Scientist: What is the target, and what do we start from?

Colleague: The target is the RibT protein from Fructilactobacillus florum, though this sequence may be only one domain of it. The binder is a 64-residue minibinder.

Target sequence: MLYKYQDDNKRIAMGILSLAKVRDRADYLEQELHWYNDSKQRNLYLWRDQFNNWAGVIGTESFSSCLVVRRITLTPDVNTVFNIFNVLDDLKQLYPDIPLQGTLATQNYLNTWEQNNERKNA

Starting binder sequence: MPSKEDREAIIKINVEDFFEELKFDGEEFTEEKFEELRNKIEKTYGYNVDPEFIKSVYKKYKNR

Here is the predicted structure of the unmutated complex.
């Protein structure tokens, strides 16, 4: 389940990014959190797993014809394809009317997720 | 398919992210890495990528 990041959740976001071993440098991680806040087009979310644990940080950037998924970071214990698909399902529920696109880091997850959805709905 | 403007924005994002990774790793941005990046973008999205556009993004980003 997705929750919009707010500055009072900074400790939670930094904790998830540290556990996922996303960069060893806290100043770089903190700069990234500020960077998301500097634009109305960029959004950051915290993600709770099925056990209500804070387990993910999800970053997006909105454009006129698509929403770019810039970051999908899950803690190691839940970093599975099924949970990545749960994140993308939650994101699609939040943005039902705009196509999702990825970066080089995330597009393969989106492709696989879309193929899986086509199989389920066929 | 995203619009042409949004496709260019996606390419720009990926070029900037790639450059940040090189800087973080202490690596140089060589012509070989430039072609590697261009090929990766084309393979991932199926876009034709103008090498001059990537070079212009890199030059602007490098001077920041």
């Amino acid at each position: 389940m997705l929750y919009k990041y707010q500055d009072d959740n900074k400790r939670i976001a930094m904790g998830i990014l540290s556990l996922a071993k996303v960069r060893d440098r806290a100043d770089y991680l903190e700069q990234e959190l500020h960077w998301y806040n500097d634009s109305k087009q960029r959004n950051l979310y915290l993600w709770r797993d099925q056990f209500n644990n804070w387990a993910g940080v999800i970053g997006t950037e909105s454009f006129s014809s698509c929403l770019v998924v810039r970051r999908i970071t899950l803690t190691p214990d839940v970093n599975t394809v099924f949970n990545i698909f749960n994140v993308l399902d939650d994101l699609k529920q939040l943005y039902p009317d705009i196509p999702l696109q990825g970066t080089l880091a995330t597009q393969n997850y989106l492709n696989t997720w879309e193929q899986n959805n086509e199989r389920k709905n066929a | 398919m995203p619009s042409k403007e949004d496709r260019e924005a996606i390419i720009k994002i990926n070029v900037e992210d790639f450059f940040e990774e090189l800087k973080f790793d202490g690596e140089e941005f060589t012509e070989e890495k430039f072609e590697e990046l261009r090929n990766k973008i084309e393979k991932t999205y199926g876009y034709n990528v103008d090498p001059e556009f990537i070079k212009s993004v890199y030059k602007k980003y490098k001077n920041r």

Scientist: Where does the binder sit?

Colleague: On a mixed patch of the target. Strands supply Glu61, Phe63, Cys66, Val68, Arg70, Gln101 and Gly102; loops supply Arg23, Arg25, Ser64, Ser65, Pro99, Thr103 and Leu104; a helix adds Gln107, Asn108 and Asn111. The binder's N-terminal loop and helix 1 cover Phe63 to Arg70, and its helix 2 covers Leu104 and Gln107. The structures are computed, and so is every gain, loss or tie discussed here; none of it is measured.

Scientist: What happens to binding of the target when the binder carries P2V + D17N? Residue 2 is in the N-terminal loop, residue 17 on helix 1.

Colleague: Binding probably improves. Val2 keeps Pro2's contacts with the target's Cys66 and Gln101. Asp17 had a salt bridge with the target's Arg70, while Asn17 only grazes Arg70 and Thr103. Binder Ser3 also gains a side-chain hydrogen bond to Ser65, which may help offset the lost charge pair. The pair of replacements can't be credited separately. Both enter the baseline.

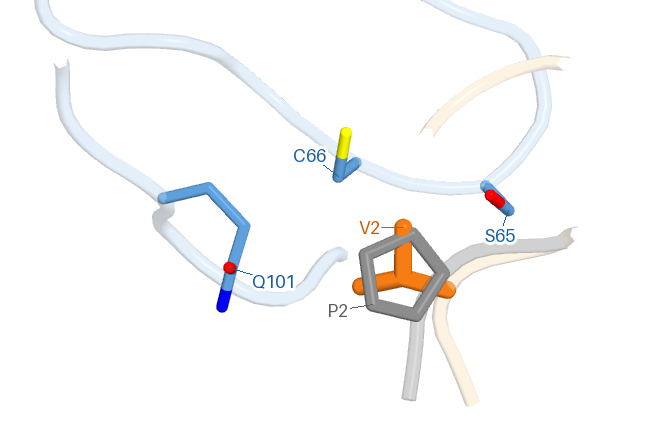
Close-up of P2V near the target's Ser65, Cys66 and Gln101, with the old side chain gray, the new one orange and the target's residues blue. These views use one predicted model apiece and draw its polar contacts as dashes; a bond that most other predictions lack is treated as absent in the text.

Scientist: Would the M1L + F24R variant be preferred over the baseline for engaging the target? Met1 lies near the target's Ser65, and Phe24, on helix 1, touches Arg23, Asp24 and Tyr28.

Colleague: No; neither is predicted to bind better. Leu1 stays at the edge, with only slight contact to Ser65. Arg24 forms a salt bridge with the target's Asp24 but also sits close to Arg23, so attraction and repulsion may roughly cancel. The baseline stays.

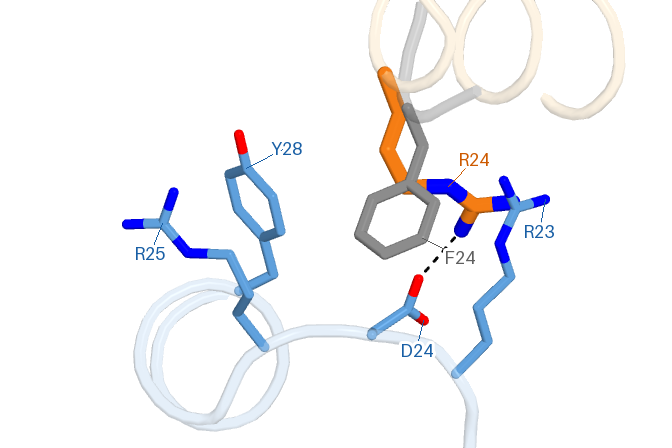
Close-up of F24R beside the target's Arg23, Asp24, Arg25 and Tyr28.

Scientist: Verdict on A9L + N14I? Both are on helix 1: Ala9 rests against the target's Phe63, and Asn14 touches Thr103 and Leu104 and hydrogen-bonds to Leu104's backbone.

Colleague: Detrimental, by a large predicted margin. The modelled placement becomes too uncertain to read new contacts. One plausible reason is that Ile14 cannot make Asn14's side-chain hydrogen bond, but Leu9 arrives with it, so the blame can't be divided. The baseline is unchanged.

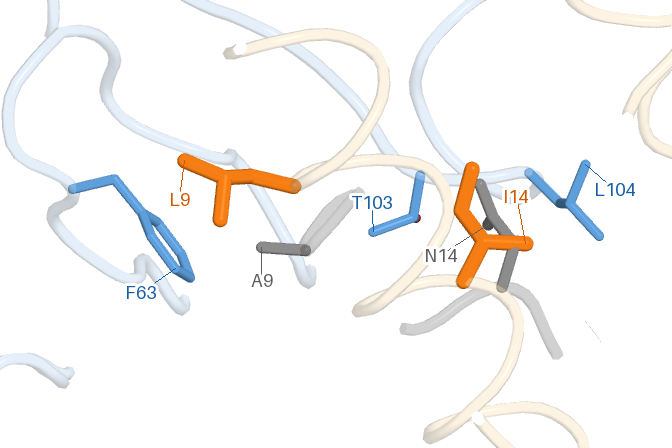
Close-up of A9L + N14I near the target's Phe63, Thr103 and Leu104.

Scientist: Does the F24I + K40M variant represent an improvement in binding to the target? Lys40, on helix 2, lies against the target's Leu104.

Colleague: No; predicted binding is neither better nor worse. Ile24 keeps only a trace of contact with Arg23, while Met40 still covers Leu104. Tyr45 loses its hydrogen bond to Leu104's backbone. Met is nonpolar, which plausibly suits Leu104, but nothing here separates the two replacements. The baseline holds.

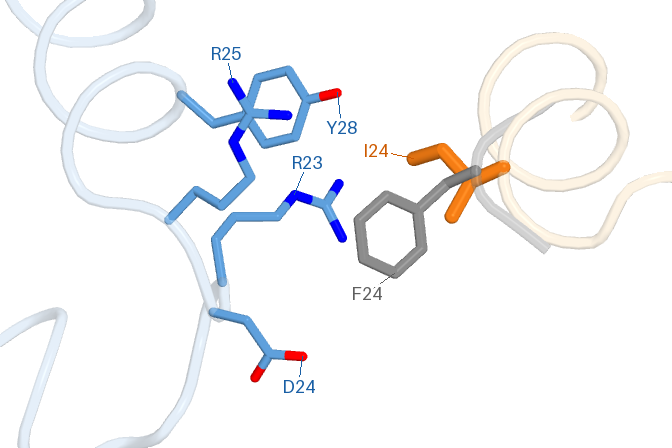
Close-up of F24I near the target's Arg23, Asp24, Arg25 and Tyr28.

Scientist: Does N14D + F24Y make this binder stickier to the target?

Colleague: No, about equally sticky by prediction. Asp14 keeps Asn14's contacts with Thr103 and Leu104 and the hydrogen bond to Leu104's backbone, probably because it is similar in size and still polar. Tyr24 touches Arg25 and Tyr28. Elsewhere, Ile10 gains Phe63, while Tyr45 trades its contact and hydrogen bond at Gly102 for contact with Leu104. The baseline stays put.

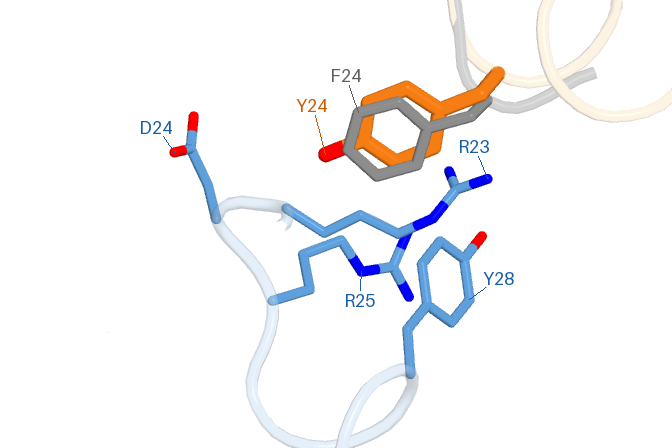
Close-up of F24Y, made alongside N14D, near the target's Arg23, Asp24, Arg25 and Tyr28.

Scientist: Is M1S + I13K likely to be harmful to binding? Ile13, on helix 1, sits against the target's Phe63 and Arg70.

Colleague: Yes, likely harmful. Lys13 gains a salt bridge with the target's Glu61, but gives up the contact with Phe63 and comes near Arg42, another positive charge. Swapping a nonpolar side chain for a charged one beside Phe63 is a plausible cost. Ser1 still has only slight contact with Ser65, though its share of the loss is unknown. Neither replacement is kept.

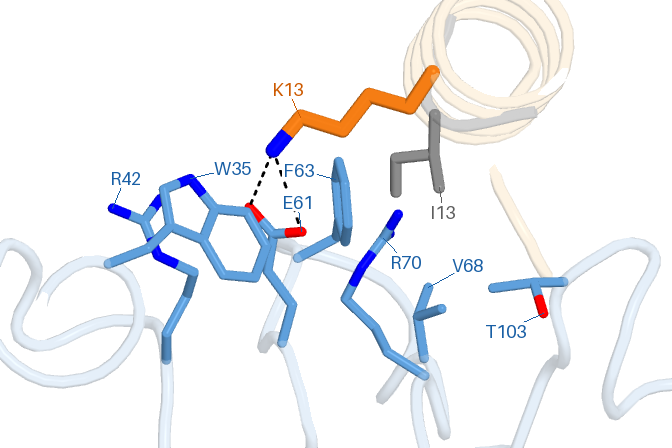
Close-up of I13K among target residues including Arg42, Glu61, Phe63 and Arg70.

Scientist: What happens to binding of the target when the binder carries N17D + F19V? The first restores the original Asp17; Phe19 is on helix 1, without steady target contact.

Colleague: Binding probably stays level. Asp17 recovers its salt bridge with the target's Arg70, and Val19 touches the target no more steadily than Phe19 did. The restored charge pair brings no net predicted gain in this combination, perhaps because its benefit is small. The baseline keeps Asn17 and Phe19.

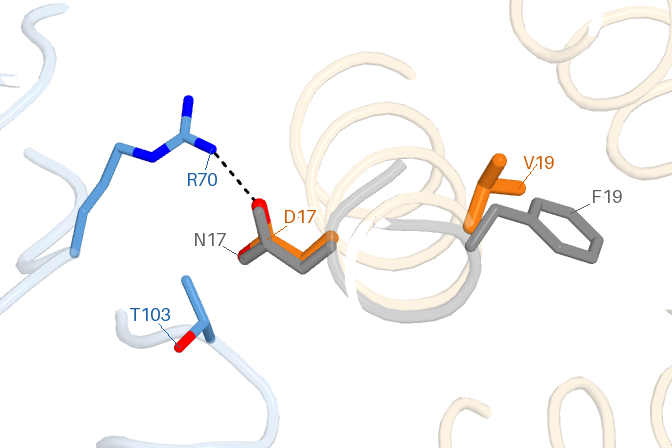
Close-up of N17D + F19V near the target's Arg70 and Thr103.

Scientist: Would the E36Q + V49I variant be preferred over the baseline for engaging the target? Glu36 is on helix 2 and Val49 in a loop, both without steady target contact.

Colleague: Yes, it is predicted to bind better. Yet neither new side chain gains steady contact. Phe24 picks up the target's Arg25, while Tyr45 loses contact with Thr103 and its hydrogen bond to Leu104's backbone. The contacts don't explain the gain, nor which replacement matters. Gln36 and Ile49 join Val2 and Asn17 in the baseline.

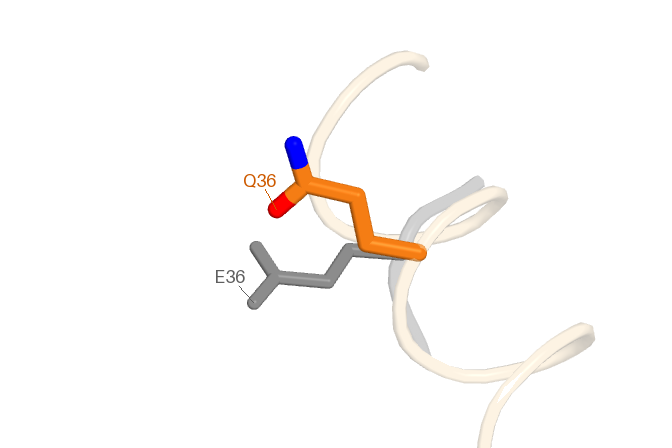
Close-up of E36Q, with no target residue close enough to be drawn.

Scientist: Verdict on M1S + E42L? Glu42 is on helix 2, away from steady target contact.

Colleague: Detrimental, the predictions say. Ser1 keeps a slight touch on Ser65 but loses the one on Pro99; Leu42 makes no steady contact. Tyr45 regains Thr103 and the hydrogen bond to Leu104's backbone, but Phe24 loses Arg25 and Thr44's backbone loses its hydrogen bond to Asn111. With gains and losses mixed, the cause is unclear. The baseline remains.

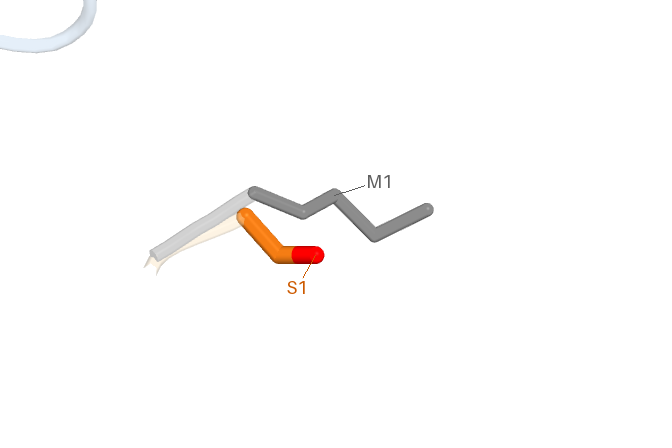
Close-up of M1S, with no target residue close enough to be drawn.

Scientist: Does the V2I + F24Y variant represent an improvement in binding to the target? Val2 now touches the target's Cys66, Pro99 and Gln101.

Colleague: No, a predicted regression. Ile2 keeps Cys66 and Gln101 but loses Pro99, and Tyr24 keeps Arg23 but loses Arg25. Asp6 gains contact with Cys66. The larger Ile may fit this spot less well than Val, though Tyr24 could equally be responsible. Val2 and Phe24 remain in the baseline.

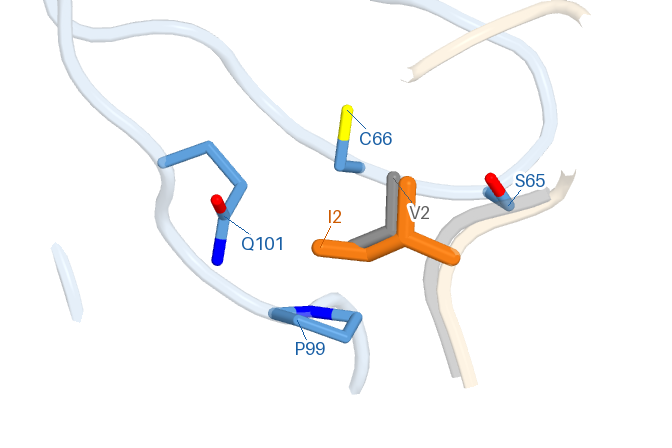
Close-up of V2I near the target's Ser65, Cys66, Pro99 and Gln101.

Scientist: Does A9Y + N14L make this binder stickier to the target?

Colleague: No, far less sticky by prediction. Again the modelled placement is too unsure to give reliable contacts for either new side chain. Leu14, like Ile14 earlier, cannot replace Asn14's side-chain hydrogen bond, a plausible part of the loss. Tyr9 is also much bulkier than Ala9, so the effects stay tangled. The baseline is untouched.

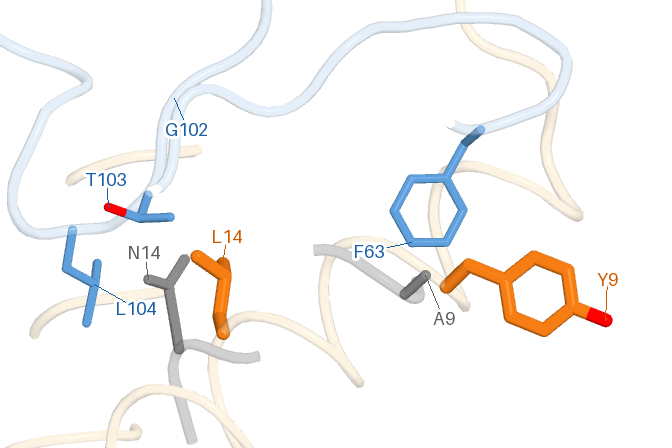
Close-up of A9Y + N14L near the target's Phe63, Gly102, Thr103 and Leu104.

Scientist: Is N14S + I41V likely to be harmful to binding? Ile41, on helix 2, lies against the target's Leu104.

Colleague: Yes, likely very harmful. Ser14 keeps the hydrogen bond to Leu104's backbone and touches Leu104, but loses Thr103, plausibly because it is shorter than Asn. Val41 still covers Leu104. Tyr45 gains contact and a hydrogen bond at Leu104 but no longer packs against Gly102. So keeping residue 14's hydrogen bond doesn't rescue this pair. The baseline stands.

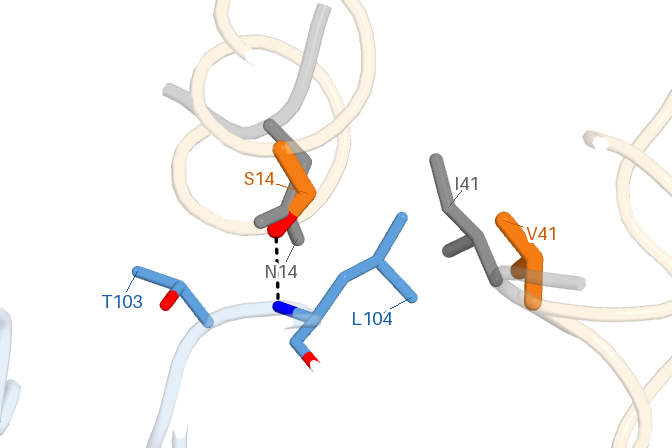
Close-up of N14S + I41V near the target's Thr103 and Leu104.

Scientist: What happens to binding of the target when the binder carries M1A + N17T?

Colleague: Binding probably deteriorates. Ala1 retains a slight touch on Ser65 but not Pro99, and Thr17 loses Asn17's light contact with Arg70 and Thr103. Both new side chains are smaller, which may explain the thinner contact, but the loss can't be assigned to either. Met1 and Asn17 stay in the baseline.

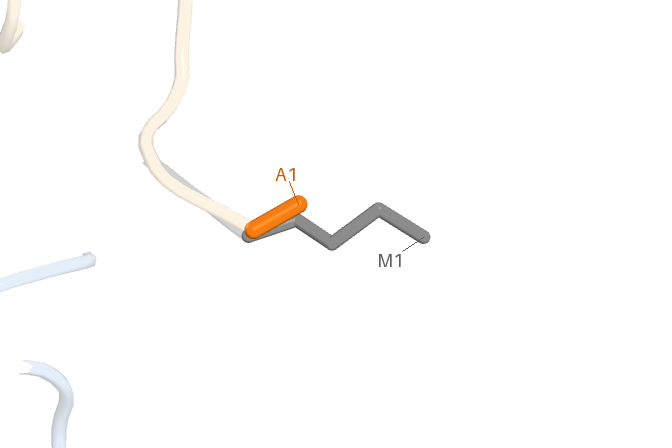
Close-up of M1A, with no target residue close enough to be drawn.

Scientist: Would the A9M + D25Q variant be preferred over the baseline for engaging the target? Asp25 is on helix 1, without steady target contact.

Colleague: No; neither is predicted to bind better. Met9 still covers the target's Phe63, as a nonpolar side chain plausibly can, and Gln25 adds no steady contact. Ile10 gains Phe63 and Glu21 gains a salt bridge with Arg23, while Phe24 loses Arg25. The baseline doesn't change.

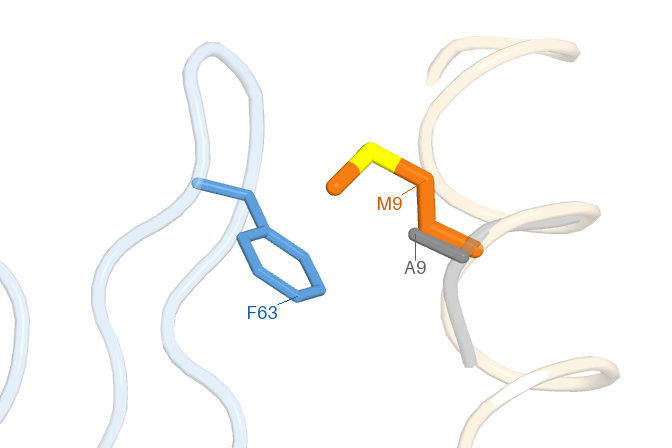
Close-up of A9M near the target's Phe63.

Scientist: Verdict on F24Y + K40E?

Colleague: Detrimental, as predicted. Tyr24 contacts Arg23 and Tyr28 and hydrogen-bonds to Arg23's backbone, but loses Arg25. Glu40 still touches Leu104. Reversing the charge at residue 40 may hurt, but the pairing leaves that unproven. Both replacements are dropped.

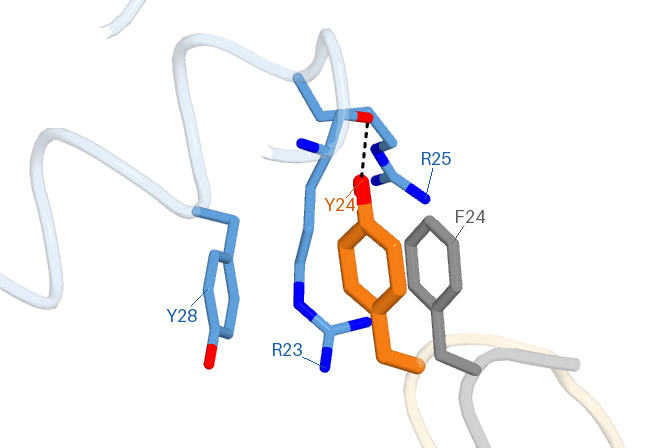
Close-up of F24Y, made alongside K40E, near the target's Arg23, Arg25 and Tyr28.

Scientist: Does the K40Y + Y45L variant represent an improvement in binding to the target? Tyr45, on helix 2, touches Gly102 and Gln107 and hydrogen-bonds to Gly102's backbone.

Colleague: No, a large predicted regression. Leu45 contacts Thr103 and Gln107 but cannot make the side-chain hydrogen bond, a likely contributor. Tyr40 still covers Leu104. Tyr47 gains a hydrogen bond to Gln101, while Thr44's backbone loses its bond to Asn111. The baseline keeps Lys40 and Tyr45.

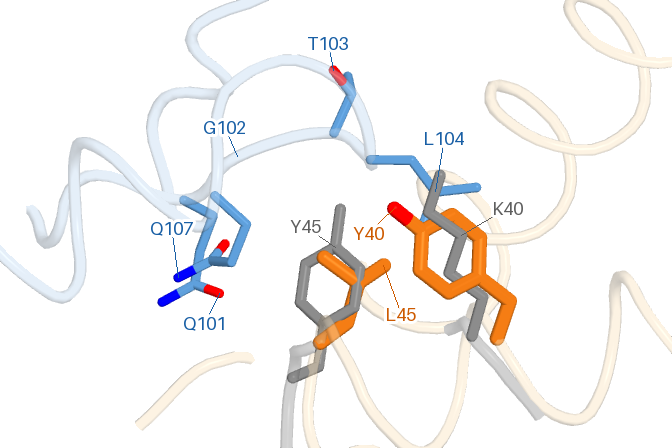
Close-up of K40Y + Y45L near the target's Gln101, Gly102, Thr103, Leu104 and Gln107.

Scientist: Does N14M + T44F make this binder stickier to the target? Thr44, on helix 2, touches Leu104 and Gln107, and its backbone hydrogen-bonds to Asn111.

Colleague: No, far less sticky by prediction. The placement is again too uncertain to trust contacts for Met14 or Phe44. Met14 lacks Asn14's hydrogen-bonding ability, and Phe44 is much larger than Thr44; either could contribute. Neither is adopted.

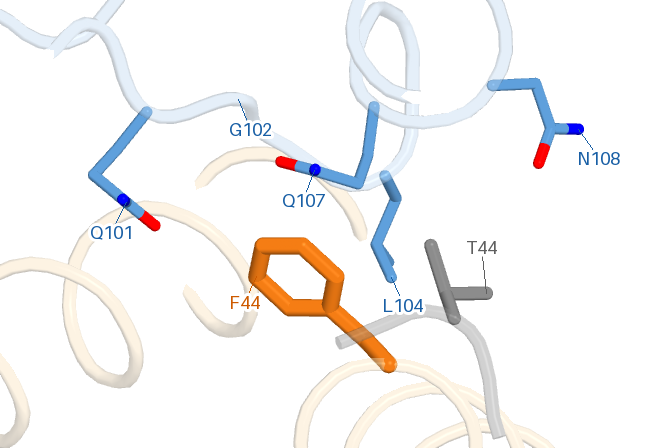
Close-up of T44F near the target's Gln101, Gly102, Leu104, Gln107 and Asn108.

Scientist: Which design is best overall?

Colleague: The one carrying P2V + D17N + E36Q + V49I. It is predicted to bind far better than the starting design, with a confidently modelled interface, though real binding remains untested.

Final binder sequence: MVSKEDREAIIKINVENFFEELKFDGEEFTEEKFEQLRNKIEKTYGYNIDPEFIKSVYKKYKNR

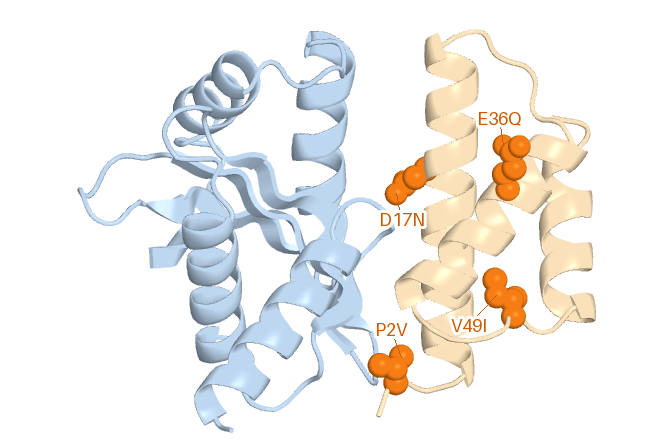
The whole final complex, with the target pale blue, the binder pale orange and the side chains that differ from the start shown as orange spheres.

Scientist: So what does this target want from a binder?

Colleague: The predictions favor a compact polar side chain at residue 14, facing Thr103 and Leu104. Asn serves, and Asp holds level in its pair; Ile, Leu, Met and Ser all appear in pairs with large losses, so avoid them, remembering that each had a partner.

Around Phe63, they favor nonpolar side chains at residues 9 and 13. Ala9 works and Met9 is tolerated, but the pairs with Leu9 or Tyr9 fail badly, so being nonpolar isn't enough. Lys13 is a poor bet.

On helix 2, keep Ile41 and Thr44 near Leu104, and Tyr45 for its hydrogen bond at Gly102. Lys40 can probably become Met, while Glu or Tyr there carries risk. In the loop, Val2 suits Cys66, Pro99 and Gln101, and Asp6 and Ser3 supply hydrogen bonds around Ser64 and Ser65. Keep Met1 or Leu1 rather than Ser or Ala, though that evidence is indirect.

Residue 24 is more forgiving: Arg, Ile and Tyr each appear in a level pair, although Tyr also appears in two losing ones. A salt bridge from residue 17 to Arg70 seems optional. Finally, E36Q + V49I shows that a predicted gain can come without new direct contacts at the replaced residues, so contacts alone are an incomplete guide.